# Fitting a minibinder to archaeal ribosomal protein uS15

One arginine stands out on this site of archaeal uS15, a protein of the small ribosomal subunit: it projects from a helix and meets both helices of a 64-residue minibinder.

Target sequence: MARMHTRKRGRSGSKKVYGVQPSWIQYSKDEVINTIVNLKKSGVPPSVIGIKLRDQYGIPTVKAVLGMKLGKVLSEKGLKDDVPEDLGNLIKRYNNVAKHVELNPKDQANKRGRDLIMAKMLRLVKYYKRTGVLDEKWNLSKVLR

Starting binder: DREELIQELKDLIDEFEMLYEVYGVMMEENGGDEKAIAALRREKAETQADVLEDIAEVLEALAQ

Computed backbone of the complex, before any changes:
């Protein structure tokens, strides 16, 4: 068993033949972090970053590689969004529908859709304030439009 | 089927009730601007009337 220690550095057999090695093992922690940072700076939403790491890099979760969740990585790099991603997506949808309604004021279906999105945002803001994710003084009206 | 219509009715009633919350927040944000408050009241009433029309249609279907 000790004689197996003589395997040469430049002739590692473990790299030659492995079709079974998970691809994410080939990335250092710093490479994973840099990929996350670059994707976030490119405008990729955090949920899509996680999907890309899994599908294109073979990394099943950020926590498995880095020992921390993707959101914490982004926070430590100063890239954390002001709001959670699901709320941010609703804000974008609301702004788009509200703009359409301004241009088409007789479109009652989109007016109801706009009001439904607002209700979902208000319920989600209430939830995030209750759980401490958003500060209780955080104001939804300042991020609309 | 009848269960789908009952679920639709429940969803429409929830939509009607949520308009109080939605427009209540918007009116509070525009406190002191009487023209904005009046416009919000009109828009709330128009939307609630549209929801009530849908509620009436579901009730007619349930009566069949």

That arginine is the target's R112. Here, residues numbered above 64 belong to the target and all others to the binder. Every structure is computed, and every effect comes from comparing modelled interfaces, with nothing measured. Each variant is made from the template, the best design so far, and judged against it.

## Polar contacts at target R114 and D115

In which direction does Y23R shift affinity for the target?

Prediction: Downward; affinity likely drops sharply. In helix 1 of the binder, Y23 rests against the target's D115 and hydrogen-bonds to it. With arginine, no reliable complex emerges. Although arginine could pair with aspartate, it lacks the ring and brings positive charge close to the target's R114, which may explain the loss.

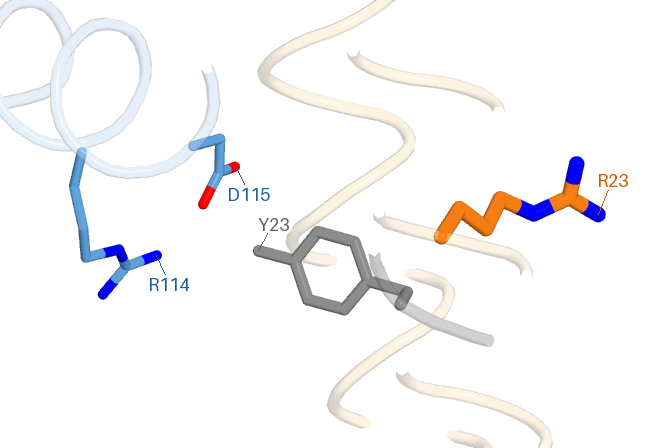
Y23R, with the old side chain in gray, the new one in orange, and target R114 and D115 in blue. These views use one predicted model apiece and draw its polar contacts as dashes; only those that persist from model to model count as bonds in the text.

What is the binding consequence of E43K?

Prediction: Greatly reduced binding. E43, in helix 2, forms a salt bridge with the target's R114, whereas the lysine variant has no dependable placement. Reversing the charge probably turns attraction into repulsion. The starting design remains the template.

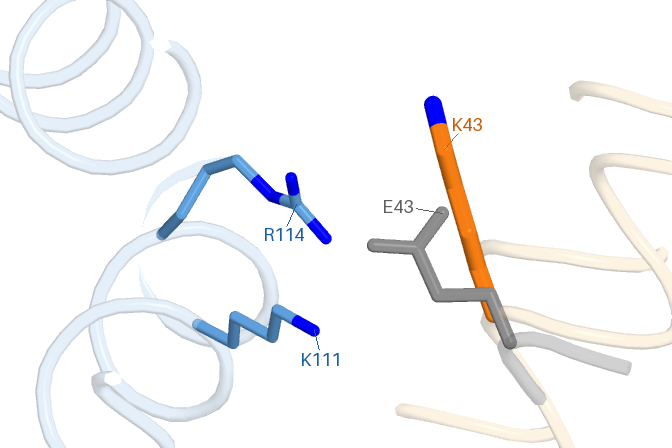
E43K beside target K111 and R114.

## Along the two binder helices

Do M18V and E29M together make this a weaker binder?

Prediction: No, a stronger one, which becomes the template. V18 lies against the target's A119, as methionine did. Further along helix 1, M29 gives up glutamate's hydrogen bond to S141 but touches both S141 and L144. Elsewhere, binder V25 gains contact with M118, M26 meets R114, and E43 adds a salt bridge to K111. Broader nonpolar contact may help, though this pair alone cannot assign the credit.

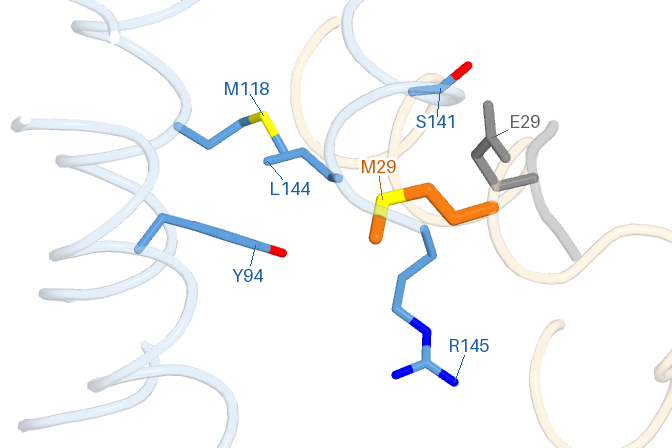
E29M near target M118, S141 and L144, with the old binder laid onto the new pose.

What binding outcome is expected of L19F with D54Q, relative to the template?

Prediction: Likely much impaired. Binder L19 sits against the target's D115, and D54 in helix 2 pairs with R112. The variant finds no convincing pose. The larger ring may crowd the interface, the neutral amide may weaken the hold on R112, or both.

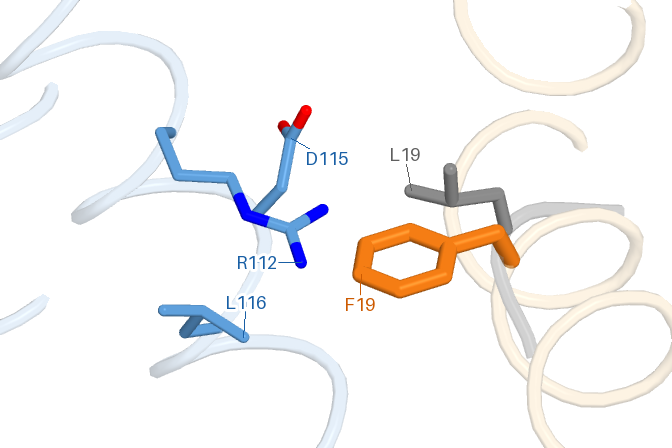
L19F beside target R112, D115 and L116.

Does the E43M variant still hold onto the target as well as before?

Prediction: No, it is expected to hold on far less well. The template's E43 bridges the target's K111 and R114, and with methionine the binder cannot be placed with confidence. Since a neutral side chain fares badly, as lysine did, the negative charge itself seems to matter.

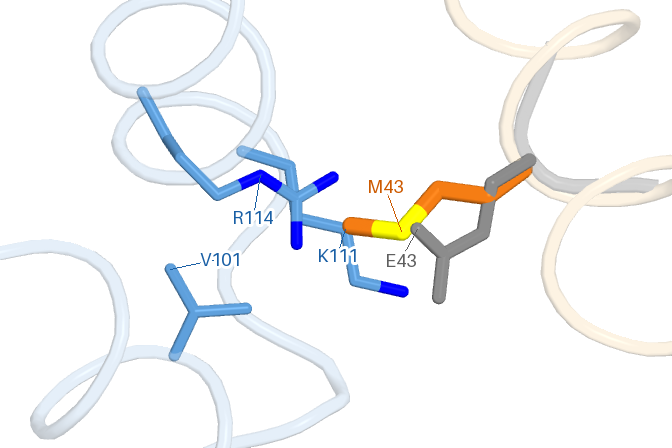
E43M near target K111 and R114, with the variant laid onto the template's pose.

Which way do E21R and M29Q together move affinity?

Prediction: Downward; affinity likely falls steeply. In helix 1, E21 touches the target's L122 and pairs with K126, while M29 covers S141 and L144. No trustworthy arrangement is found for the variant. Arginine may repel K126, and glutamine may suit the nonpolar L144 poorly, but the two effects cannot be separated.

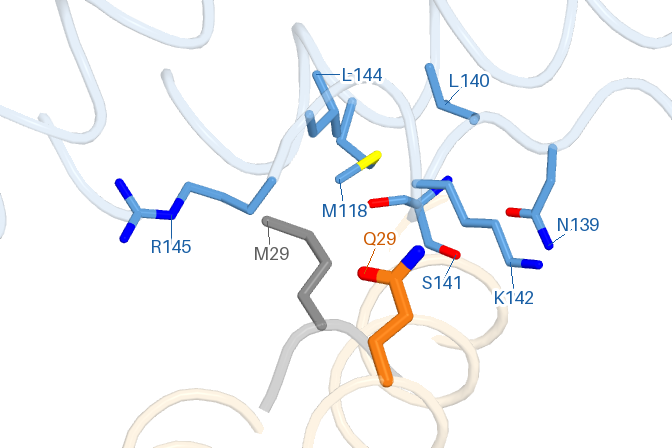
M29Q near target M118, S141 and L144, with the variant laid onto the template's pose.

## Helix 2 opposite target R112

What does T47Y mean for binding?

Prediction: Essentially unaltered binding, so the template stays. T47 only grazes the target's Q108, R112 and D115, while tyrosine settles against the latter two. Binder E28 also gains contact with S141, but E15 loses R112 and L116, and L19 loses D115. The gains and losses plausibly cancel.

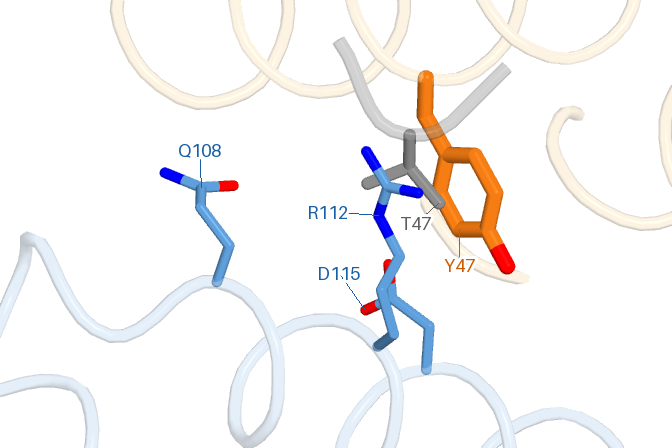
T47Y beside target Q108, R112 and D115.

Does V51A make this a weaker binder of the target?

Prediction: Yes, much weaker. V51 makes only glancing contact with the target's R112, yet the alanine variant yields no reliable complex. So light a contact does not explain so large an effect.

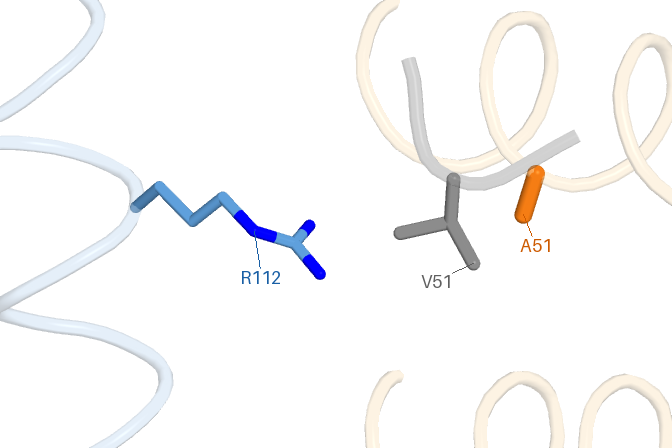
V51A beside target R112.

## Helix 1 and the amino terminus

How is V18M expected to bind relative to the template?

Prediction: Likely better, and it becomes the new template. Valine reaches only the target's A119, whereas methionine spans A119, L122 and R123. Binder D14 also regains a salt bridge with R123. The longer side chain appears to fill this surface more fully. Because this replacement undoes M18V, it also points to E29M as the source of the earlier gain.

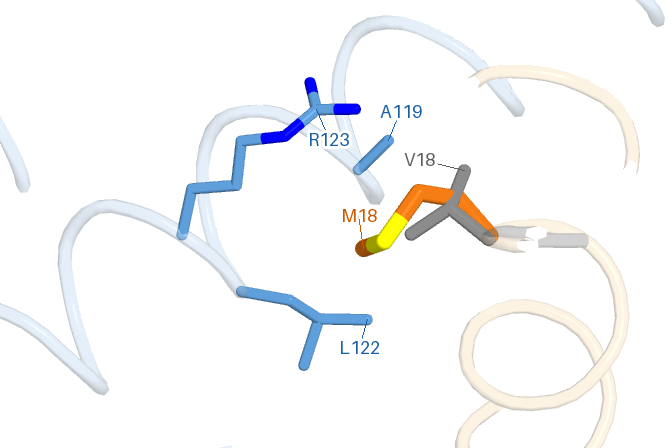
V18M beside target A119, L122 and R123.

Does the D1S variant keep its grip on the target?

Prediction: Yes, about as well as before. Neither aspartate nor serine makes lasting target contact from the binder's terminal loop, which fits the lack of effect. The replacement is not carried forward.

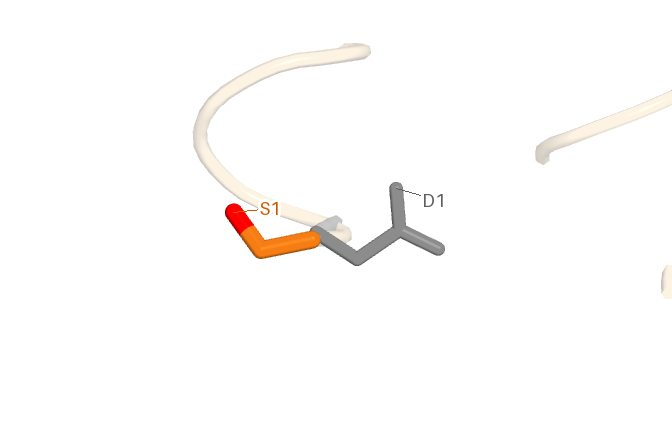
D1S, with no target residue close enough to draw.

## The two ends of the interface

In which direction do M29R and V51L together shift affinity?

Prediction: Downward; affinity likely drops a long way. R29 keeps methionine's contact with the target's L144 but trades S141 for R145, hydrogen-bonding to its backbone. L51 skims R112 as valine did, and binder L19 loses D115. Extra positive charge may be unwelcome on this basic target, or leucine may fit poorly; either replacement could be responsible.

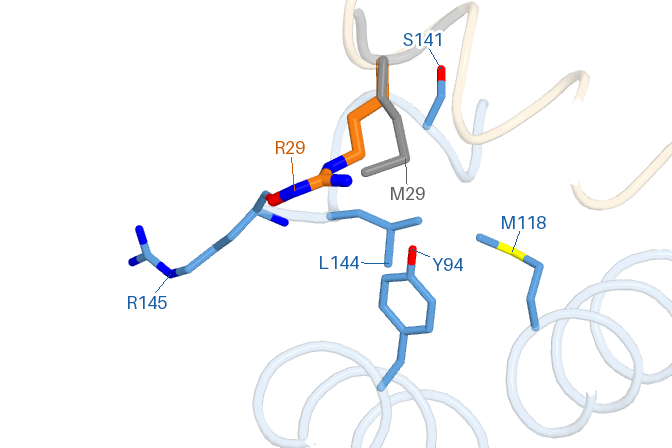
M29R near target S141, L144 and R145.

What is the consequence of D54P for binding?

Prediction: Strongly reduced binding. Aspartate's salt bridge to the target's R112 disappears, and proline makes no lasting contact in its place. Binder E15 also loses its packing against L116, and E21 against L122. Besides removing a charge, proline may distort helix 2.

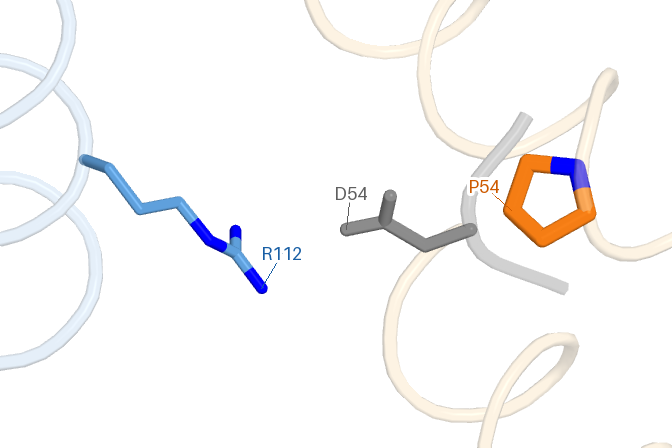
D54P beside target R112.

## Around helix 1

Does Y20P weaken this binder's hold on the target?

Prediction: No, it strengthens it, and this variant becomes the template. Neither residue at position 20 keeps contact with the target. Elsewhere, binder V51 now rests against R112, while L19 leaves D115. Proline usually disrupts a helix and might subtly reshape this one, but the contacts do not clearly explain the gain.

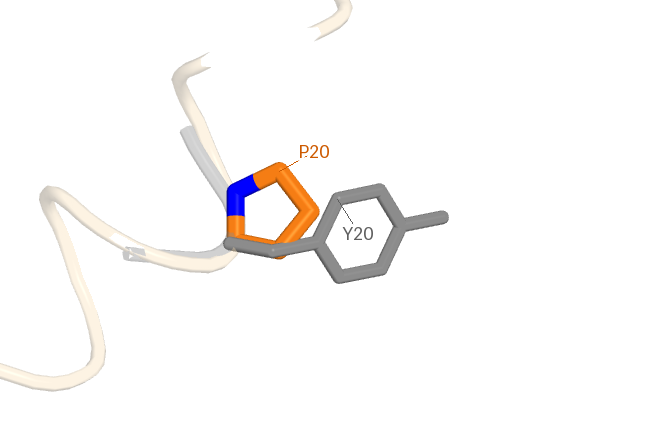
Y20P, with no target residue close enough to draw.

What binding outcome is expected of L12Y?

Prediction: Likely comparable to the template, which is retained. Leucine and tyrosine both merely brush the target's R112, so the ring and hydroxyl appear to add little.

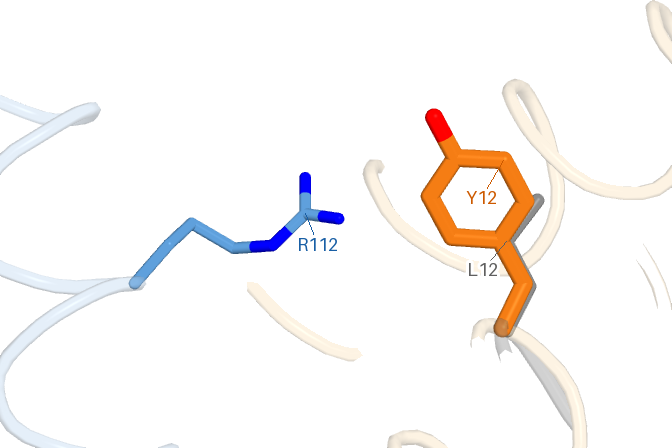
L12Y beside target R112.

With M18A and E21H, does the binder still hold on as well as before?

Prediction: No, its modelled hold is far weaker. M18 covers the target's A119, L122 and R123, and E21 touches L122 while pairing with K126. The variant has no credible docked arrangement. Alanine has little reach and histidine lacks the negative charge, so either change, or both, could undermine this patch.

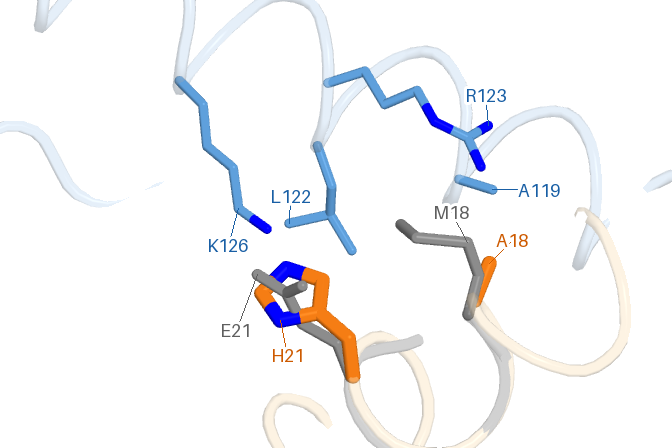
M18A and E21H near target A119, L122, R123 and K126, with the variant laid onto the template's pose.

## Charge at target R112

Which way does D54R shift affinity for the target?

Prediction: Downward; affinity likely drops. The salt bridge to the target's R112 is lost, R54 finds no steady partner, and binder V51 no longer rests against R112. Together with the glutamine and proline variants, this suggests that position 54 is best kept acidic.

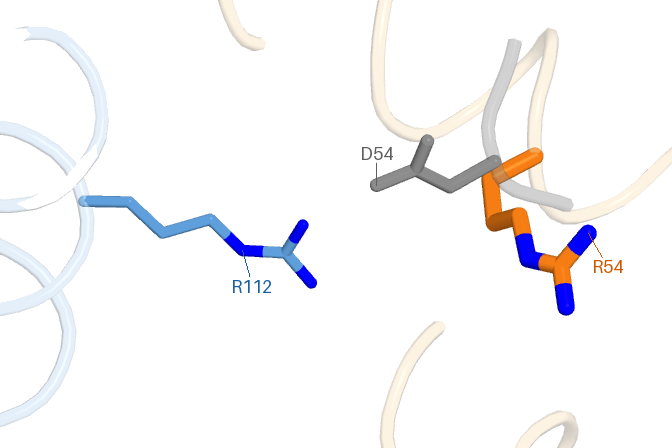
D54R beside target R112.

## The whole interface

The best design carries Y20P and E29M, with methionine restored at position 18. Its interface is modelled with confidence, and it is predicted to bind far better than the start.

Final binder: DREELIQELKDLIDEFEMLPEVYGVMMEMNGGDEKAIAALRREKAETQADVLEDIAEVLEALAQ

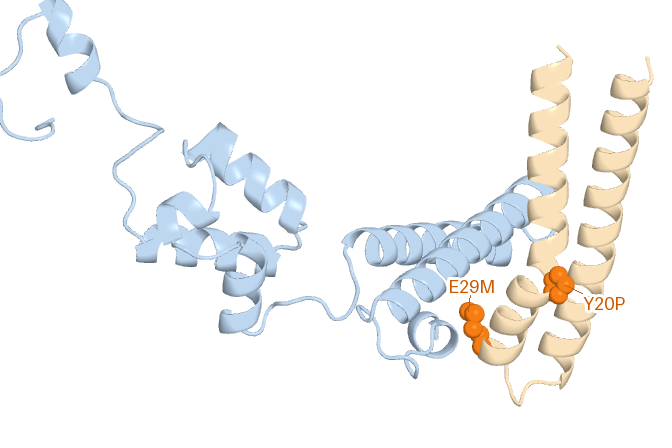
The final complex, with the target in pale blue, the binder in pale orange, and the Y20P and E29M side chains as orange spheres.

The predictions favor acidic binder residues opposite the target's basic ones: E43 at K111 and R114, E15 and D54 at R112, and E21 at K126. Single replacements support this most directly at positions 43 and 54. They also favor tyrosine at binder position 23, which hydrogen-bonds to R114 and D115, and valine at position 51 beside R112.

For nonpolar packing, the predictions favor long, flexible methionines: M18 across the target's A119, L122 and R123, and M29 against S141 and L144. Binder V22 and V25 cover the target's M118 between them. Proline at position 20 helps in this design, apparently indirectly, and offers no general rule for helices.

The changes to avoid are removing the acids at binder positions 43 and 54, placing positive charge against this basic surface, and trimming position 51, and probably 18, to alanine.